# Reading a nanobody interface with a molybdopterin synthase subunit

The target was the sulfur carrier subunit of molybdopterin synthase from Halioglobus japonicus, a small protein of the pathway that makes the molybdenum cofactor.

Target sequence: MIKVLFFGRVRESLDCAEQAVPFTSGLDLDALQQALIEEGGPSWGDVLTEENMIRAINHEVVDGNPELAEGDEVAFFPPVTGG

The starting binder was a nanobody (VHH) of 126 residues: QVQLQESGGGLVQAGGSLTLSCAVSGLTSSNYDAGWFRQAPGKEREFVAAIMAEDDSPYYTDSVKGRFTISRDNAKNTVFLQMNSLKPEDTAVYYCAASDDPGDGLIFTEEGYDYWGQGTQVTVSS

Co-folded model of the target and the binder:
């Protein structure tokens, strides 16, 4: 299982602080994000496709699309340029 | 009045370690997000690490992966950055920052922080 956390405006917009996603071999961060959208529906798509979403794996900010491992923790943060 | 005062900087050889401290006054202990940023000569200030008020969850930029640890001592209202395995590329002025609007998730950029220290120089020689 992958543990998924949502923070700030992302958490508020989704009304969700935490969710679990089944791990499958070869799963990467983009595929995880897409799976969340498919489970949550259009409103999750509007939030999670926002440009420049900040993503972290195991407490490290990532830039790109790394593969995940069983038991990984993934976090989504709002983009910084709100002002 | 909110004040942040960094200490612990200095000159260290590559592979060495330093601990930075940020004494925080004017904010309630553990009721603020805290971060460390650094600015190398000729570069923009960049995110290094943050610790969230909600659960003390730490987050790091990828270039310090496994080498730096942010922590907080709520009894002393002090934030720390333990820096291990230092490299010449870590040479910078390090700034402590705090946000009194915790939980907004804006911990990775300067705009997310309301208060800043004056900075402490870290120099890593080869």
């Amino acid at each position: 299982m992958i543990k998924v956390l949502f923070f700030g405006r992302v958490r508020e917009s989704l009304d969700c602080a935490e969710q679990a996603v089944p791990f499958t071999s070869g799963l990467d961060l983009d595929a995880l994000q897409q799976a969340l959208i498919e489970e949550g529906g259009p409103s999750w798509g509007d939030v999670l496709t926002e440009e420049n979403m900040i993503r972290a794996i195991n407490h490290e900010v990532v830039d790109g699309n790394p593969e995940l491992a069983e038991g990984d923790e993934v976090a989504f943060f709002p983009p910084v340029t709100g002002g | 009045q909110v004040q942040l005062q960094e200490s612990g900087g200095g000159l260290v050889q590559a592979g060495g370690s330093l601990t930075l401290s940020c004494a925080v006054s004017g904010l309630t202990s553990s009721n603020y997000d805290a971060g460390w940023f650094r600015q190398a000569p000729g570069k923009e200030r960049e995110f290094v690490a943050a610790i969230m008020a909600e659960d003390d969850s730490p987050y790091y930029t990828d270039s310090v992966k496994g080498r730096f640890t942010i922590s907080r001592d709520n009894a002393k209202n002090t934030v720390f950055l333990q820096m291990n395995s230092l490299k010449p590329e870590d040479t910078a002025v390090y700034y402590c920052a705090a946000s009194d609007d915790p939980g907004d998730g804006l911990i990775f950029t300067e705009e997310g922080y309301d208060y800043w220290g004056q900075g402490t120089q870290v120099t890593v020689s080869s």

Residues are numbered sequentially along each chain, not by an antibody convention. All structures were modeled, and every statement about binding is a prediction drawn from them rather than a measurement.

The site on the target centered on strand residues Phe7, Ile54, Ala56 and Phe77. Around them lay Arg11 in a helix, a loop carrying His59, Glu60 and Val61, and the tail from Pro78 to Val80. The nanobody met this surface with CDR2, CDR3 and a little framework. Each variant was made from, and compared with, the best design so far, called the working design.

## CDR2 position 59

Modeling suggested that Tyr59Ile in the binder hindered recognition of the target. The tyrosine had rested against the target's Ala56, His59 and Phe77, whereas the variant could not be placed reliably. A short, branched side chain probably could not cover the same surface as a flat ring. The starting nanobody remained the working design.

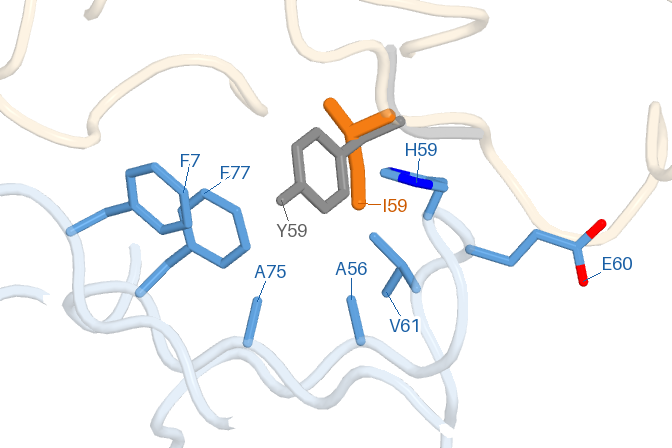
Tyr59Ile near the target's Ala56, His59 and Phe77, with the old side chain in gray, the new one in orange and target residues in blue. The close-ups each come from a single predicted structure, whose polar contacts are dashed; the text counts only contacts that most of the models share.

All told, the Tyr59Leu variant was predicted to bind much more weakly. It too lacked a dependable binding mode, so its contacts could not be read. With both aliphatic replacements set aside, the likely lesson was that the target's His59 and Phe77 called for an aromatic partner, not just a hydrophobic one.

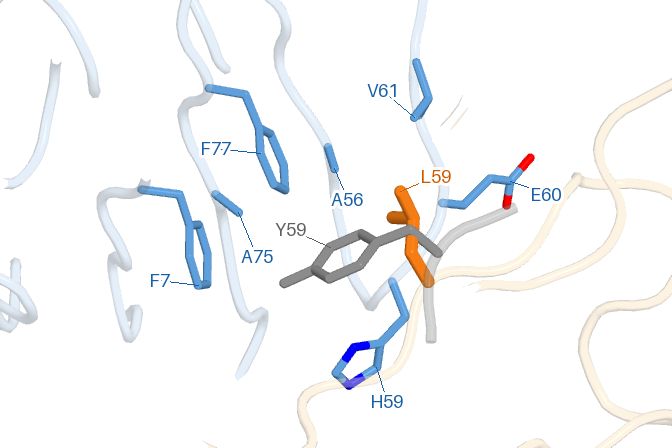
Tyr59Leu beside the target's Ala56, His59 and Phe77.

## CDR3 and the surface around Phe77

Gly105Glu/Leu106Ile in the binder was likely on par with the working design. Gly105 had only grazed the target's Phe7, Gly8, Phe77 and Pro78. The glutamate lay against Phe7 and Gly8, hydrogen-bonded to the Gly8 backbone and formed a salt bridge with the target's Arg11. Residue 106 shifted from Pro78 to the target's Val80 and Thr81, and the binder's Ile107 reached Phe77. The new polar bonds may only have repaid the cost of taking a charge out of water. The pair was not kept.

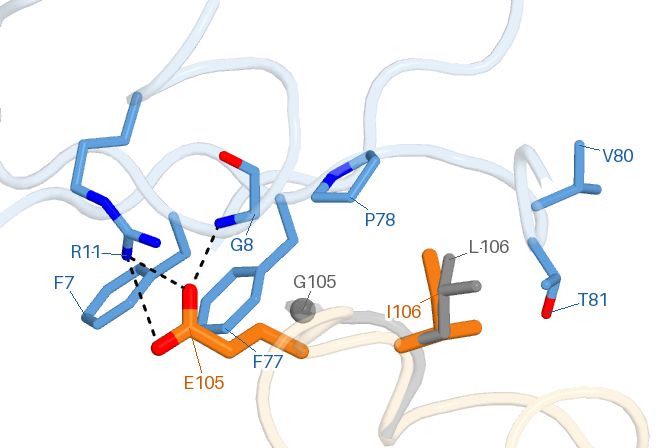
Gly105Glu/Leu106Ile with the target's Phe7, Gly8, Arg11, Pro78, Val80 and Thr81.

With Gly105Leu in place, the binder was computed to fall far short of the working design. No trustworthy complex emerged. The glycine sat close to the target's Phe7 and Phe77, and a forked leucine may have crowded that space without being able to reach out to Arg11 as glutamate had.

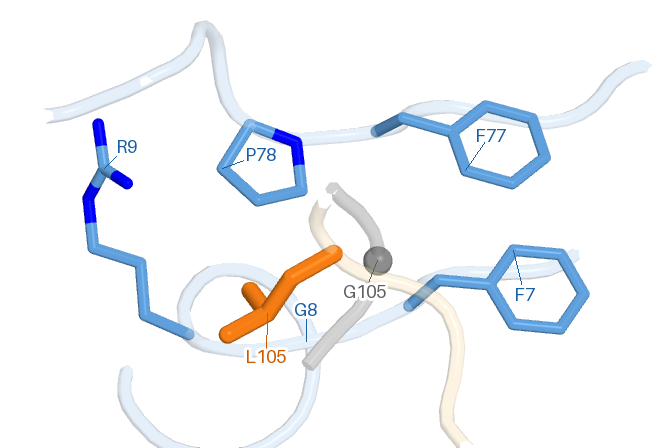
Gly105Leu near the target's Phe7, Gly8, Phe77 and Pro78.

The model suggested that Tyr59Trp/Phe108Tyr made little difference to recognition. The binder's Trp59 kept the tyrosine's partners and added the target's Phe7 and Ala75. In CDR3, Phe108 had touched the target's Ile54, Val61 and Phe77; Tyr108 gave up Val61 but hydrogen-bonded to the backbone of Pro78 and Val80. Elsewhere, the binder's Ile107 met Phe77, and its Lys65 lost a salt bridge to the target's Glu60. Gains and losses may have canceled, but this variant could not separate the two mutations, and it was not carried forward.

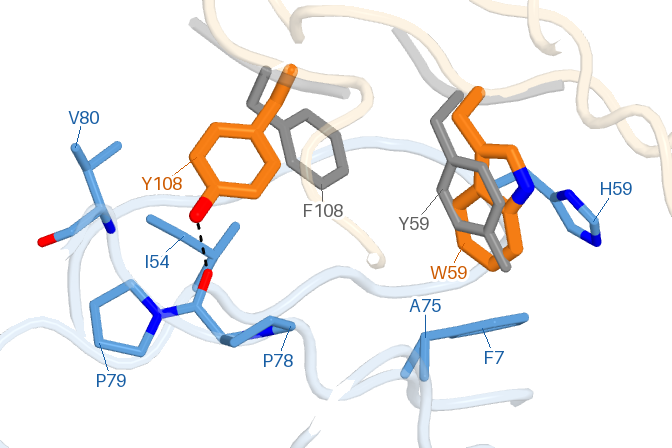
Tyr59Trp/Phe108Tyr among the target's Phe7, Ile54, His59, Ala75, Pro78 and Val80.

On balance, the Gly105Ser variant was expected to bind more weakly. Its position on the target was uncertain, so contacts offered no explanation. Serine is small, making bulk an unlikely cause; its hydroxyl may have found no partner beside the target's aromatic rings.

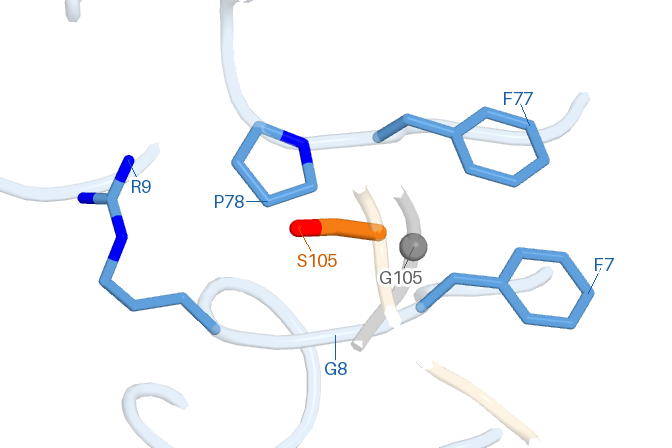
Gly105Ser beside the target's Phe7, Gly8 and Phe77.

Asp104Ser/Leu106Gly gave what was likely a poorer binder than the working design. The binder's Asp104 had only brushed the target's Gly8, Arg9 and Pro78, while Leu106 had leaned on Pro78. The variant did not settle into a credible complex. Glycine removes a hydrophobic side chain and can loosen a loop, but either mutation could have been responsible.

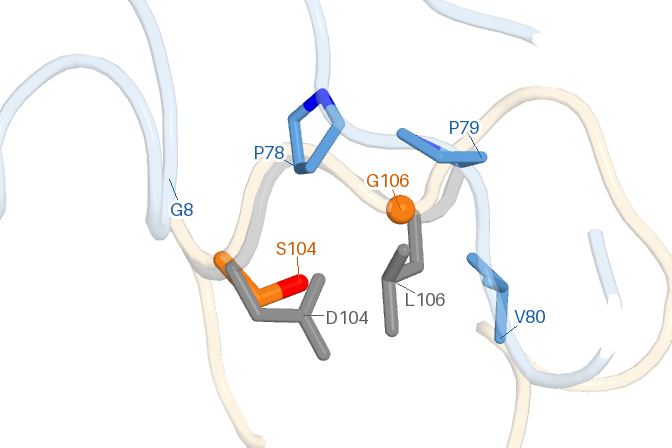
Asp104Ser/Leu106Gly near the target's Gly8, Pro78, Pro79 and Val80.

Carrying Phe108Arg, the binder was predicted to underperform the working design by a wide margin. The phenylalanine had sat on the target's Ile54, Val61 and Phe77, and no reliable arrangement was found for arginine. A charged group was presumably a poor match for such a nonpolar patch.

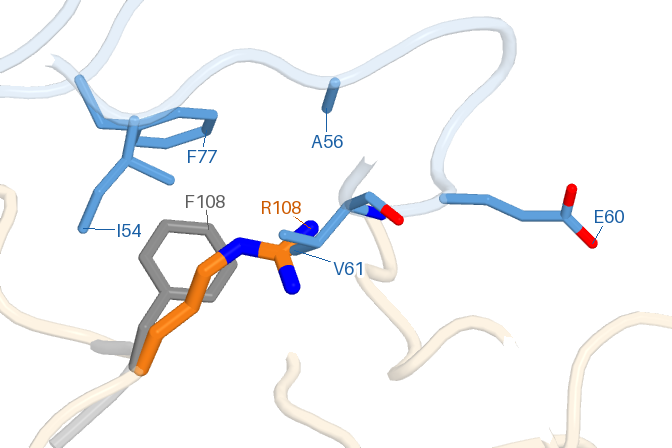
Phe108Arg, laid onto the earlier design's pose, with the target's Ile54, Val61 and Phe77.

The calculations suggested that Gly105Arg/Phe108Tyr severely hindered recognition. The binding mode was again unresolved. Tyr108 had been tolerated alongside Trp59, so suspicion fell on Arg105, which would bring bulk and positive charge near the target's Arg11. It was not tested alone, however, and the starting nanobody was still the working design.

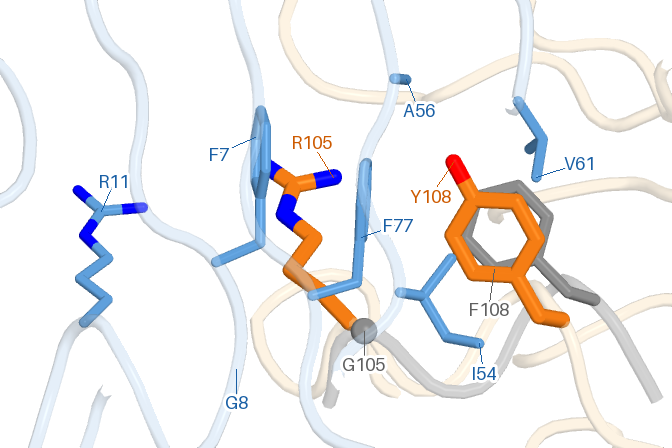
Gly105Arg/Phe108Tyr with the target's Phe7, Arg11, Ile54, Val61 and Phe77.

## Positions 52 and 108 on the strand surface

Overall, the Met52Tyr variant was computed to bind more weakly. The CDR2 methionine had touched the target's Phe7, but the tyrosine variant could not be positioned with confidence. A rigid ring may have been too large for a spot that an aliphatic chain had filled.

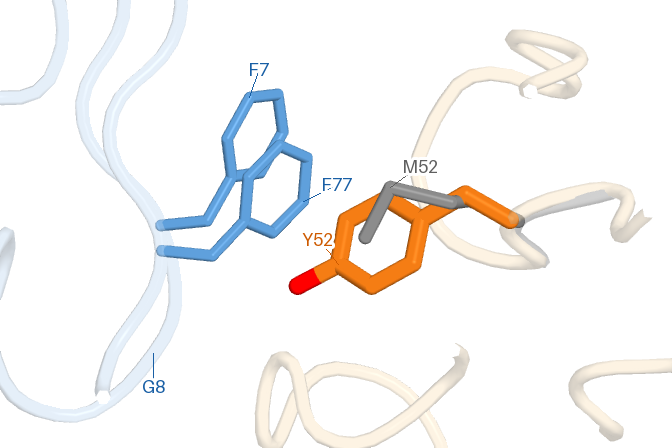
Met52Tyr near the target's Phe7, Gly8 and Phe77.

Phe108Trp in the binder was likely far poorer than the working design. No convincing complex replaced the one in which phenylalanine met the target's Ile54, Val61 and Phe77. Aromatic character alone was evidently not enough: the patch seemed to accept a single six-membered ring but not the wider indole.

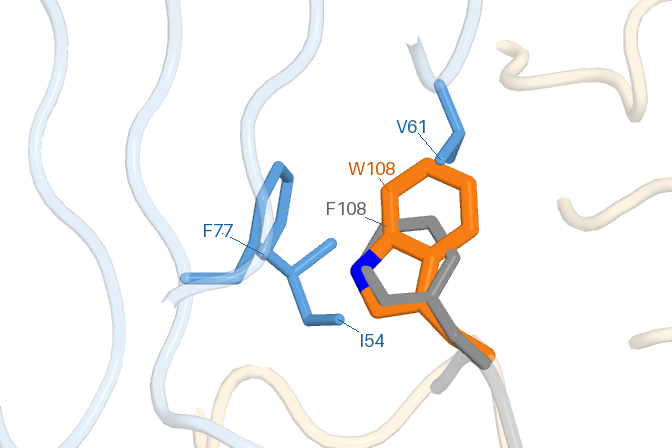
Phe108Trp against the target's Ile54, Val61 and Phe77.

With Met52Leu in place, the binder was predicted to outperform the working design. Leucine touched the target's Phe7 just as methionine had, and the binder's Ile107 gained contact with Phe77. That contact had also appeared in variants with no predicted gain, so it was an incomplete explanation. Leucine, similar in size to methionine but less flexible, may simply have fitted Phe7 better. This variant became the working design.

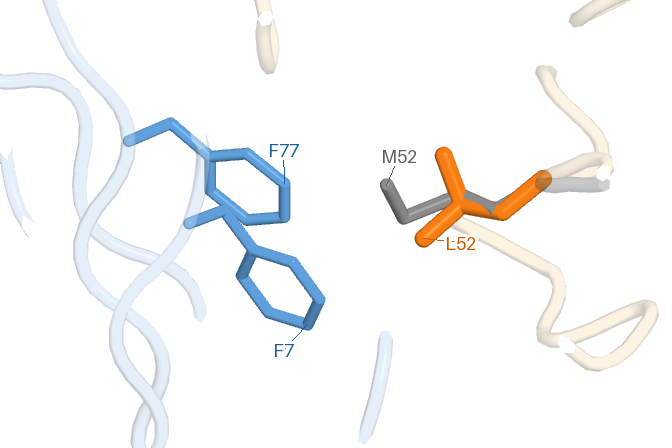
Met52Leu beside the target's Phe7 and Phe77.

## The target's tail and the aromatic patch beside it

Our model suggested that Leu106His left recognition essentially unchanged. In the working design, the binder's Leu106 touched the target's Pro78 and Val80, while histidine kept only Pro78. A ring can lie well against proline, and this position appeared to accept side chains of varied chemistry. Leucine was retained.

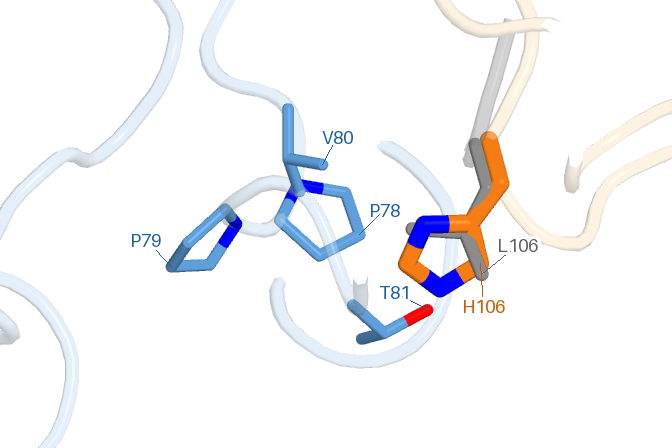
Leu106His along the target's Pro78, Pro79, Val80 and Thr81.

Taken together, Asp104Thr/Gly105Ala was predicted to bind the target more strongly. Thr104 skimmed the target's Gly8, Arg9 and Pro78 as lightly as aspartate had. Ala105 made firm contact with the target's Phe7 and Phe77, which glycine had only grazed, although the binder's Ile107 lost Phe77. A methyl group plausibly filled a small gap without the bulk of leucine or the hydroxyl of serine. Neither mutation was tested alone, so the credit belonged to the pair, and both joined Met52Leu in the working design.

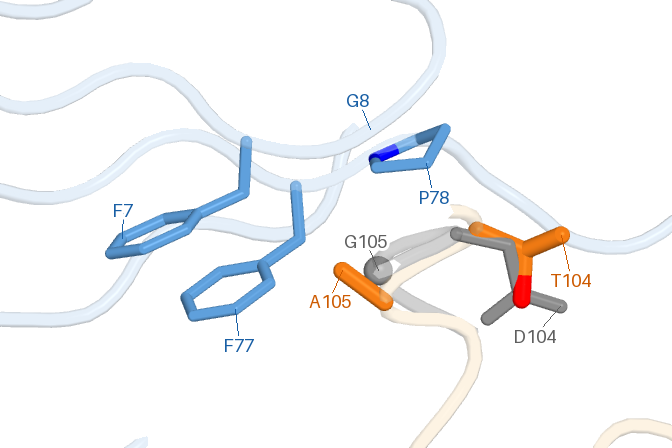
Asp104Thr/Gly105Ala with the target's Phe7, Gly8, Phe77 and Pro78.

Thr109His yielded a binder likely level with the working design. Both threonine and histidine rested on the target's Val80, and the binder's Ile107 regained Phe77. The larger side chain found no new partner, which may explain the lack of a predicted gain. Threonine stayed.

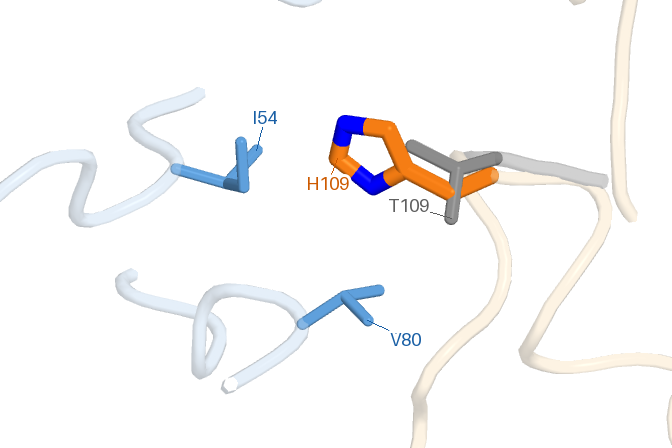
Thr109His near the target's Ile54 and Val80.

With Tyr59Trp added, the binder was expected to surpass the working design. Tyrosine by then touched the target's Ala56, His59, Ala75 and Phe77. Tryptophan held all of these and reached Phe7, which the binder's Glu54 now also contacted. The broader ring probably covered more of the surface that isoleucine and leucine had suited poorly. Its earlier neutral showing with Phe108Tyr could have reflected a cost of that mutation or the different background. Tyr59Trp was kept.

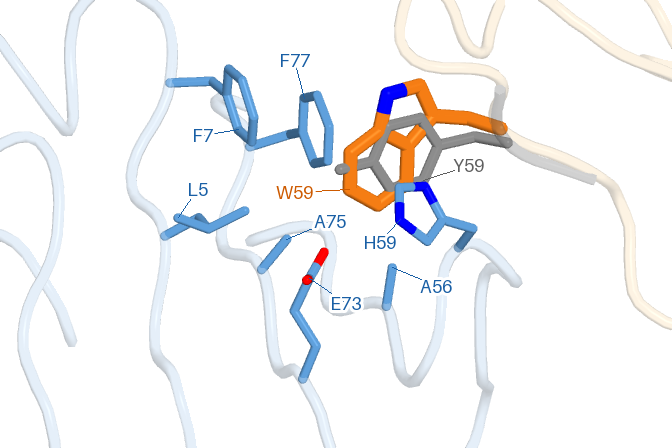
Tyr59Trp among the target's Phe7, Ala56, His59, Ala75 and Phe77.

## The interface as a whole

The best design carried Met52Leu/Tyr59Trp/Asp104Thr/Gly105Ala. It was predicted to bind far better than the starting nanobody, although its modeled interface was only moderately confident.

Final sequence: QVQLQESGGGLVQAGGSLTLSCAVSGLTSSNYDAGWFRQAPGKEREFVAAILAEDDSPWYTDSVKGRFTISRDNAKNTVFLQMNSLKPEDTAVYYCAASDDPGTALIFTEEGYDYWGQGTQVTVSS

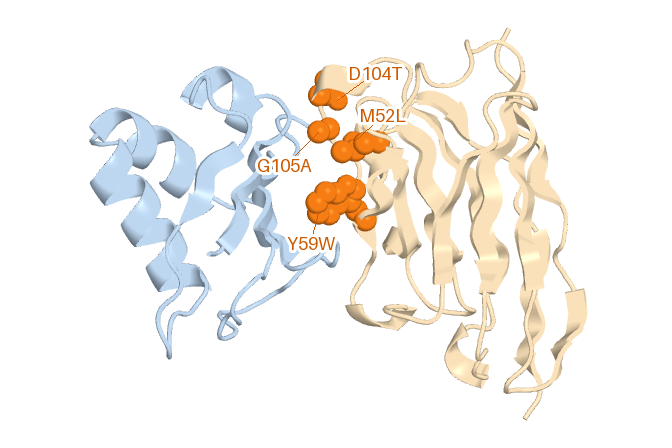
The whole final complex, with the target in pale blue, the binder in pale orange and side chains that differ from the start as orange spheres.

The predictions favored close, nonpolar coverage of the target's Phe7 and Phe77, with each side chain sized to its place. On the binder, that meant a broad aromatic ring at 59, best as tryptophan, leucine at 52, and phenylalanine at 108 against the target's Ile54, Val61 and Phe77. Alanine was favored at 105 in company with threonine at 104. Positions 106 and 109, facing the target's tail, were more forgiving.

Polar contacts framed this core, though their residues were never mutated. The binder's Glu54 paired with the target's Arg11 and its Lys65 with the target's Glu60, which also lay near the like charge of the binder's Asp62. Backbone hydrogen bonds tied the binder's Pro58 and Tyr60 to the target's His59–Val61 loop.

The models argued against isoleucine or leucine at binder position 59, tyrosine at 52, arginine or tryptophan at 108, and leucine or serine at 105. The pairs containing Arg105 or Gly106 were also disfavored, and variants that added polar bonds from CDR3 brought no net predicted gain.